A phenylalanine on the face of a helix, with a tyrosine close by, marked the site at which a 126-residue nanobody (VHH) was modelled against a viral metal dependent phosphohydrolase. Nothing was measured in the laboratory: every structure and outcome was a computed prediction.

Target sequence: MLDLEKRAEAYATEKHKGQKYGEHDYIYHLRQVVENVIKRNQGHPLLSTLIAIAWLHDVLEDTDTTYKELEREFGTAVAFCVARLSKHPDLSYQEYMELIVAAALAREVKICDTMANMVESIKSGNAKGLVKYPRQLTILVTGVYYE

Starting binder sequence: QVQLVESGGGLVQAGDSLRLSCAASGRTSSLFEMAWFRQAPGKEREFVAAILWFFGDTYYADSVRGRFTISKDNAKNTVNLRMNSLKSEDTAIYYCAASADPPEGWDRDPEEWEYWGQGTQVTVSS

Residues were numbered sequentially along each chain, not by an antibody scheme. Initially, binder Phe32 in CDR1 lay against target Tyr67 and Phe80, CDR2 stretched from target Lys68 to Leu91, and CDR3 met target Thr76 and Phe80. Each variant was made from the parent sequence, meaning the best binder design up to that point.

In D57L+D101T, binder Asp57 had rested against target Tyr67 and Lys68 and hydrogen-bonded to the latter's backbone, while binder Asp101 had grazed target Phe80. Versus the parent sequence, the variant was predicted to be the weaker binder. It could not be placed reliably on the target. A leucine side chain cannot make that hydrogen bond, but either substitution could have been responsible.

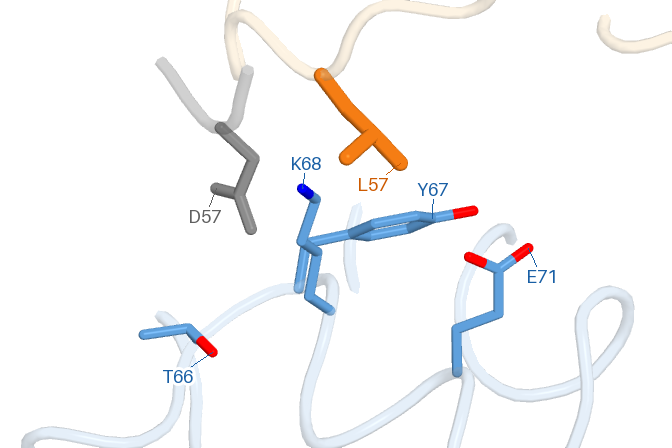
D57L is shown with target Thr66, Tyr67, Lys68 and Glu71, with the old side chain gray, the new one orange and target residues blue. Throughout, dashed lines are the polar contacts of just the one model drawn; the discussion ignores those that don't recur across predictions.

F55H+T58Q replaced binder Phe55, which had nestled among target Leu60, Ala83 and Ser86, and binder Thr58, whose backbone had bonded to target Lys68. The variant was dropped, as it was computed to bind worse. No dependable arrangement emerged; histidine may have been too small and polar for this mostly nonpolar patch, although it was not tested alone.

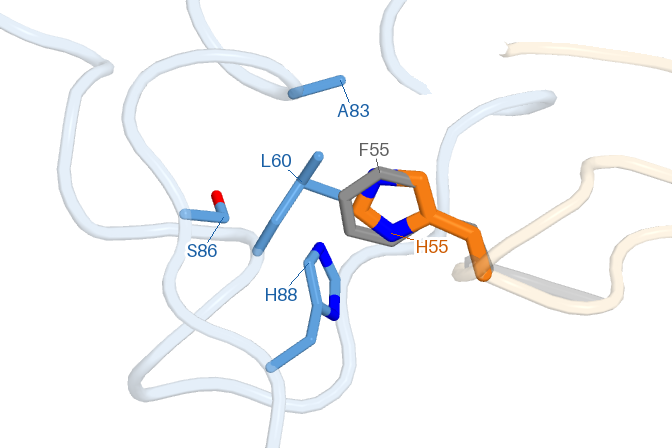
F55H is shown with target Leu60, Ala83, Ser86 and His88.

F55Y+D57F+P102F altered the same Phe55 and Asp57 of the binder, along with its Pro102, which had touched target Thr76 and Phe80. The combination was likely a setback for predicted binding. The binder's position became uncertain, so contacts could not show whether the added hydroxyl or either new ring was at fault.

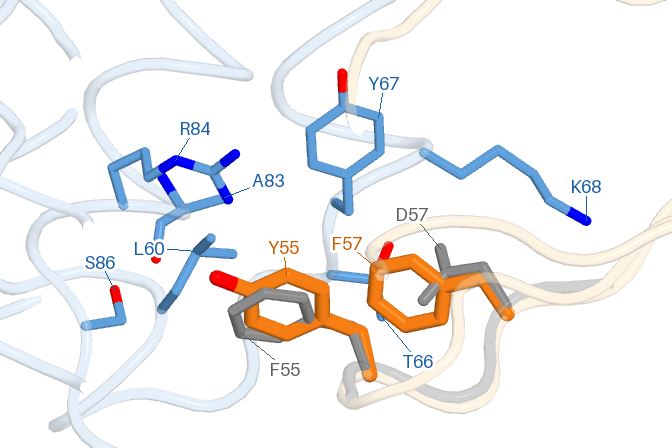
F55Y+D57F is laid onto the earlier design's pose, with target Leu60, Thr66, Tyr67, Lys68, Ala83, Arg84 and Ser86.

F55W alone changed the CDR2 ring facing target Leu60, Ala83 and Ser86. The substitution greatly boosted predicted affinity and entered the parent sequence. Trp55 kept those neighbours and also reached target His88. The larger indole presumably covered more of the surface between helix and loop while remaining mostly nonpolar.

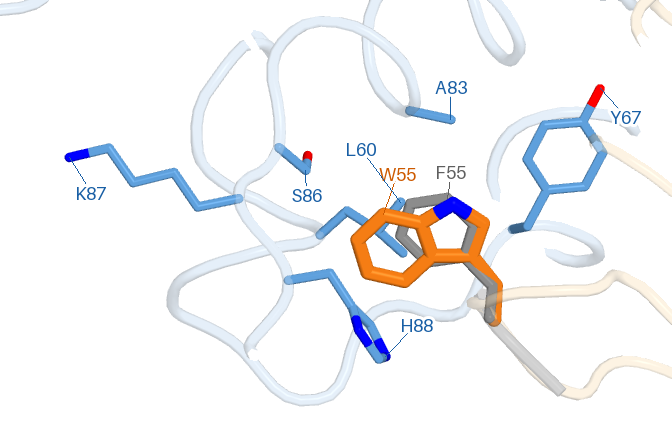
F55W is shown with target Leu60, Tyr67, Ala83, Ser86, Lys87 and His88.

In S29H+F54L, binder Ser29 had hydrogen-bonded to target Glu95, and binder Phe54 had lain along target loop residues His88, Asp90 and Leu91. The pair seemed to enhance modelled affinity and was carried forward. His29 touched target Glu95 without the hydrogen bond; Leu54 lost target Asp90 but kept the other loop contacts, including its backbone bond to target His88. Leucine may have fitted the loop more comfortably, but the contacts did not explain the gain.

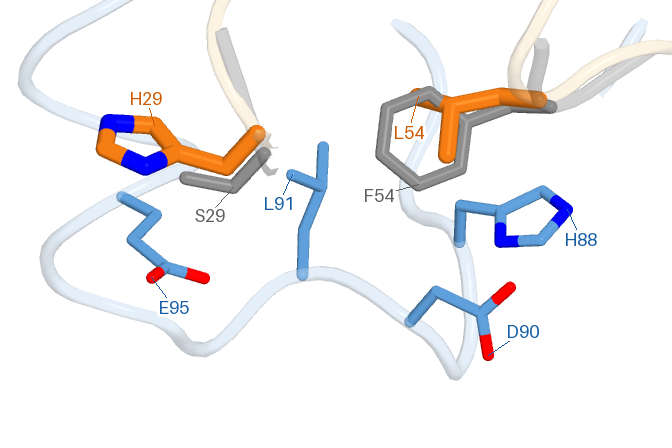
S29H+F54L is shown with target His88, Asp90, Leu91 and Glu95.

F32L+Y59R+D101W involved all three binder loops. Phe32 had contacted target Tyr67 and Phe80, Tyr59 had leaned on target Lys68 and hydrogen-bonded to target Glu71, and Asp101 had brushed target Phe80 and Arg84. All told, the variant was predicted to bind far more weakly. Leu32 kept both aromatic partners, Trp101 met target Phe80, and binder Ser30 gained a backbone bond to target Arg84, but Arg59 held no stable contact. Losing the tyrosine's interactions was a plausible cause, though not isolated here.

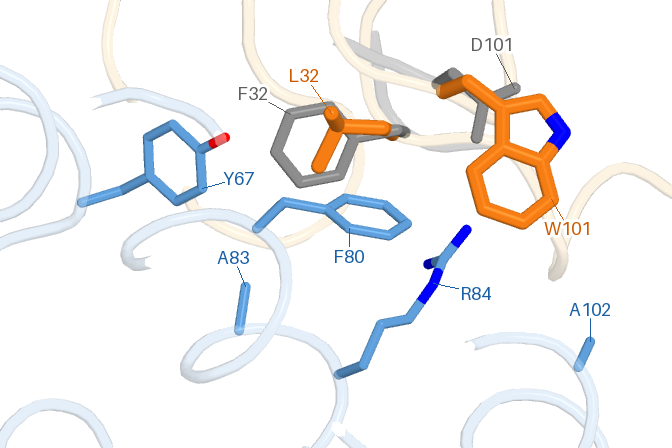
F32L+D101W is shown with target Tyr67, Phe80, Ala83, Arg84 and Ala102.

H29F exchanged the CDR1 histidine that had rested on target Glu95. Versus the parent sequence, this variant was expected to be much the weaker binder. Its placement was unreliable, leaving no contacts from which to explain the loss.

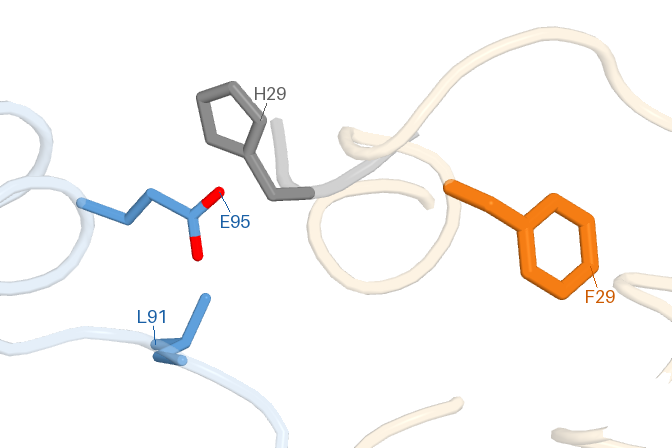
H29F is laid onto the earlier design's pose, beside target Leu91 and Glu95.

P102A+W106T changed two CDR3 residues: Pro102, against target Thr76 and Phe80, and Trp106, which had no consistent target partner. The variant was a keeper, computed to bind better, and became the parent sequence. Ala102 retained only target Phe80, Thr106 remained unengaged, and binder Phe32 now also touched target Ala83. Removing a rigid proline or a bulky tryptophan may have let the loop settle differently.

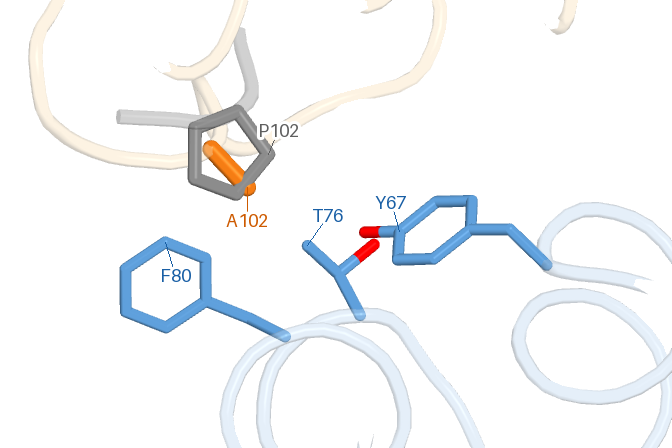
P102A is shown with target Tyr67, Thr76 and Phe80.

Y59H replaced only the binder tyrosine that had spanned target Lys68 and Glu71. It was likely a major setback for modelled binding. His59 made no lasting contact with the target. As arginine had also failed to engage, the position appeared to need tyrosine's particular reach, with a ring against the lysine and a hydroxyl for the glutamate.

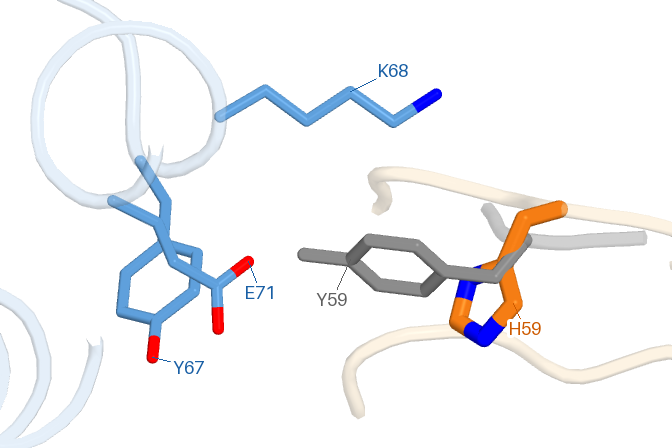
Y59H is shown with target Tyr67, Lys68 and Glu71.

In H29N+D57F, binder His29 had touched target Glu95, and binder Asp57 had bonded to the backbone of target Lys68. The substitutions severely compromised predicted affinity, and no trustworthy complex was obtained. The same uncertainty had accompanied the earlier bulky hydrophobic residues at binder position 57, suggesting limited room, although other substitutions were always present.

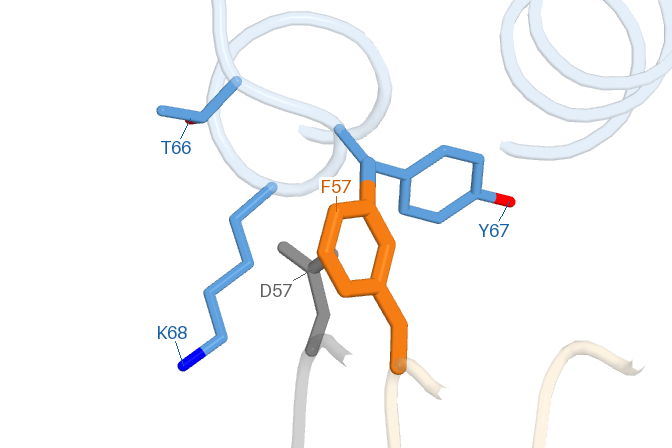
D57F is shown with target Thr66, Tyr67 and Lys68.

F32H+D57G+A100V changed binder Phe32, against target Tyr67, Phe80 and Ala83; binder Asp57, at target Lys68; and binder Ala100, whose backbone had bonded to target Arg84. The set seemed to leave computed affinity intact, and the parent sequence stood. His32 touched both target rings and hydrogen-bonded to the tyrosine, Gly57 only skimmed target Lys68, and Val100 preserved the backbone bond. The bond gained may have offset the bond lost, or neither mattered much.

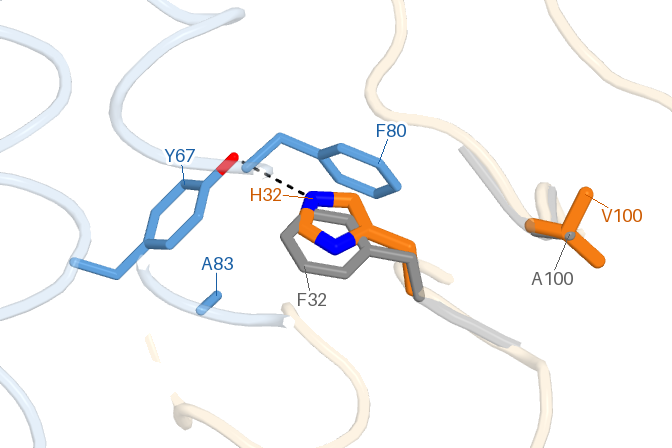
F32H+A100V is shown with target Tyr67, Phe80 and Ala83.

In H29F+A100L+D101N, binder His29 had met target Glu95, binder Ala100 had bonded to target Arg84, and binder Asp101 had lightly touched target Phe80 and Arg84. All told, the variant was predicted to bind more strongly, and it was adopted. Phe29 lay against target Glu95 and Leu99, Leu100 kept the backbone bond, Asn101 grazed target Phe80, and binder Arg27 gained a salt bridge to target Glu98. The added nonpolar contact and charge pair plausibly helped. Because H29F alone had fared badly, any benefit from it apparently depended on the CDR3 substitutions made here or inherited since.

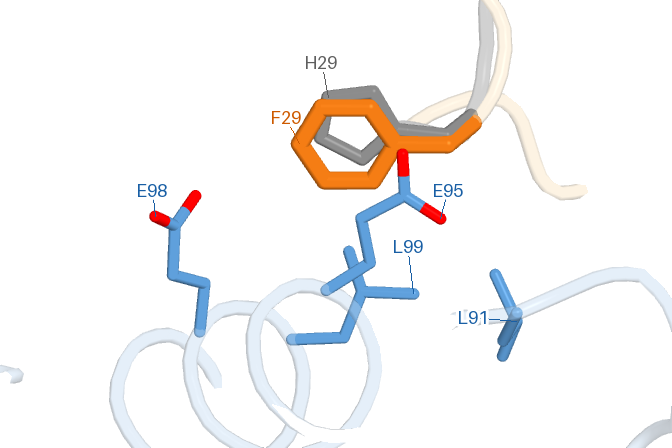
H29F is shown with target Leu91, Glu95, Glu98 and Leu99.

G105D+D107R altered binder Gly105, in marginal contact with target Thr76, and binder Asp107, which had no regular target partner. Versus the parent sequence, the variant was modelled as the stronger binder and took its place. Asp105 made no stable contact, but Arg107 formed a salt bridge with target Glu71, and binder Asn101 settled onto target Phe80. Replacing a negative charge with a long, positive side chain within reach of the glutamate was the likeliest explanation, though the substitutions were not separated.

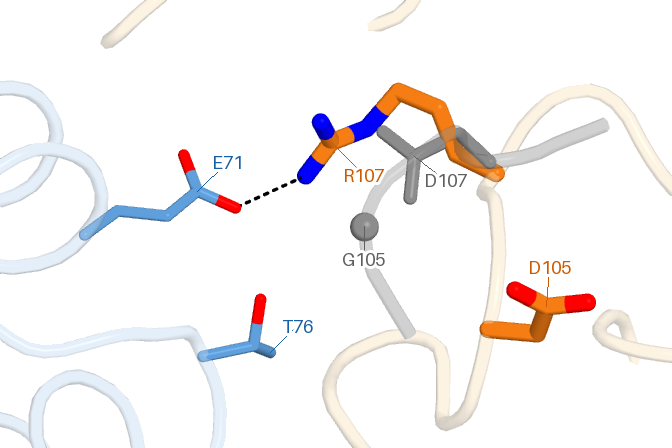
G105D+D107R is shown with target Glu71 and Thr76.

F32H+D57A revisited binder Phe32, against target Tyr67 and Phe80, and binder Asp57, bonded to target Lys68. The prediction was no gain and no loss, so the parent sequence remained. His32 again added a hydrogen bond to target Tyr67, while Ala57 touched target Lys68 without one. Binder Tyr59 gained packing against target Glu71, and binder Phe29 lost a contact with target Glu98. A small residue at position 57 thus seemed tolerable, at least alongside His32.

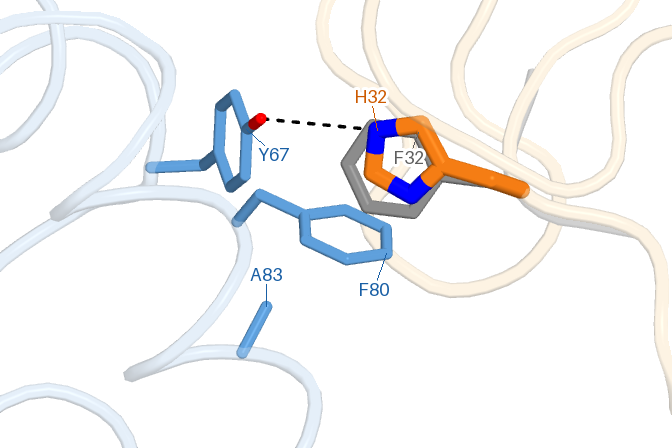
F32H is shown with target Tyr67, Phe80 and Ala83.

A102K replaced the CDR3 alanine that had sat against target Phe80. It was likely a setback for computed affinity. Lys102 made only glancing contact with target Tyr67, Thr76 and Phe80. A long, charged side chain probably suited this aromatic surface less well than a compact, nonpolar one.

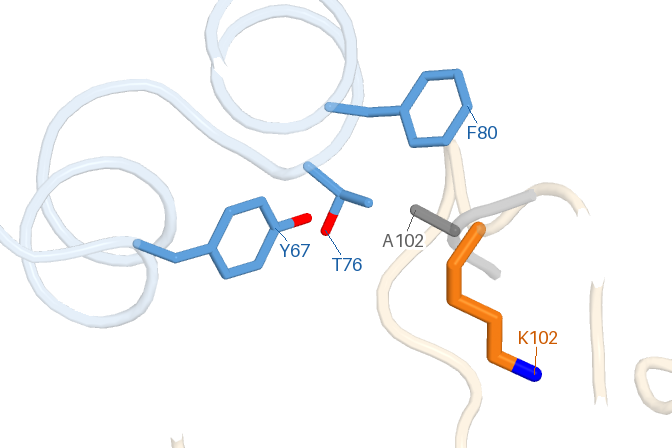
A102K is shown with target Tyr67, Thr76 and Phe80.

In F29Y+F32Y+L100T, binder Phe29 had by then contacted target Leu91, Glu95, Glu98 and Leu99; binder Phe32 had met target Tyr67 and Phe80; and binder Leu100 had bonded through its backbone to target Arg84. The substitutions sharply compromised predicted affinity. Tyr29 and Tyr32 hydrogen-bonded to target Glu98 and Tyr67, respectively, and Thr100 kept the backbone bond. However, Tyr29 no longer touched target Leu91, binder Arg27 lost its salt bridge, and binder Asn101 slipped from target Phe80. Tyr29 may have competed with the arginine for the same glutamate, though no single cause was established.

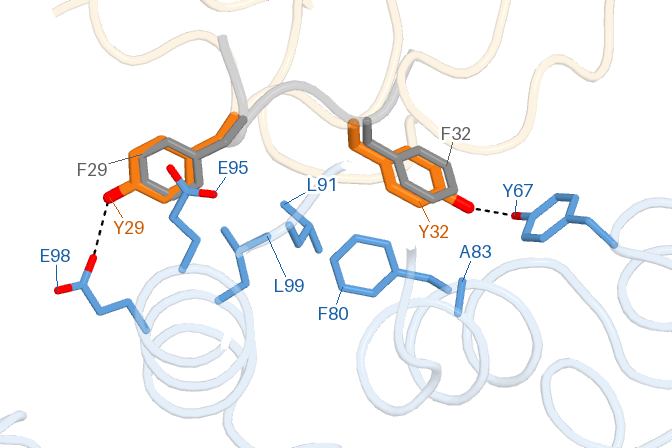
F29Y+F32Y is shown with target Tyr67, Phe80, Ala83, Leu91, Glu95, Glu98 and Leu99.

F32H+D57T+R107T changed binder Phe32 at the two target rings, binder Asp57 at target Lys68, and binder Arg107, paired with target Glu71. The set seemed to diminish modelled affinity greatly. Neither His32 nor Thr107 held onto the target, and Thr57 touched target Tyr67 instead of Lys68. Binder Tyr59 gained packing against target Glu71, but binder Phe29 and Asn101 lost target Glu98 and Phe80, respectively. Since His32 had been tolerated before, suspicion fell on the missing salt bridge, the branched Thr57, or both.

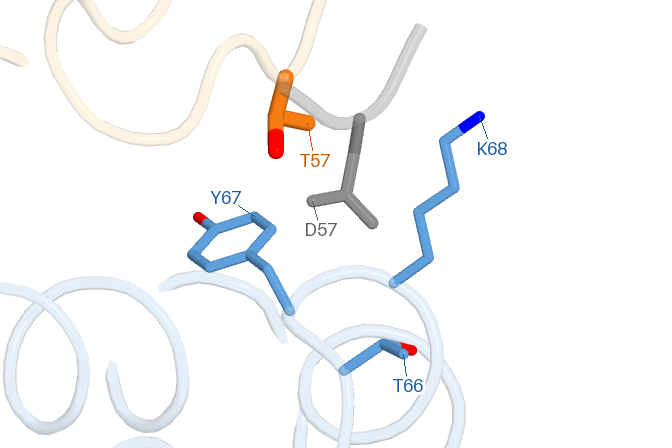
D57T is shown with target Thr66, Tyr67 and Lys68.

The best design overall was the parent sequence established by G105D+D107R, which differed from the start by S29F+F54L+F55W+A100L+D101N+P102A+G105D+W106T+D107R. It was predicted to bind far better than the starting design, and its interface was modelled with confidence.

Final binder sequence: QVQLVESGGGLVQAGDSLRLSCAASGRTFSLFEMAWFRQAPGKEREFVAAILWLWGDTYYADSVRGRFTISKDNAKNTVNLRMNSLKSEDTAIYYCAASLNAPEDTRRDPEEWEYWGQGTQVTVSS

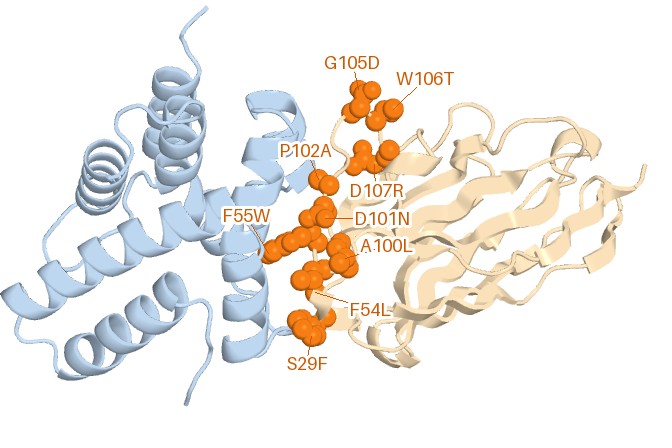
The whole final complex is shown with the target pale blue, the binder pale orange and side chains differing from the start as orange spheres.

Taken together, the predictions favored nonpolar packing flanked by charge pairs. The clearest preference was for tryptophan at binder position 55, against target Leu60, Ala83, Ser86 and His88, together with tyrosine at binder position 59 for target Lys68 and Glu71. Target Tyr67 and Phe80 were served by binder Phe32, with histidine sometimes tolerated, supported by binder Leu52, Asn101 and a compact Ala102. Binder Leu54 covered the target loop, and binder Phe29 reached target Leu91 and Leu99, although it was favored only with the altered CDR3. Binder Arg27 and Arg107 paired with target Glu98 and Glu71, while backbone bonds at binder positions 54, 58 and 100 held target His88, Lys68 and Arg84.

On the binder, the predictions disfavored replacing Tyr59 and placing lysine at position 102. With less certainty, because these came in combinations, they also disfavored histidine or tyrosine at 55, bulky or branched residues in place of Asp57, tyrosines at 29 and 32, and giving up either salt bridge.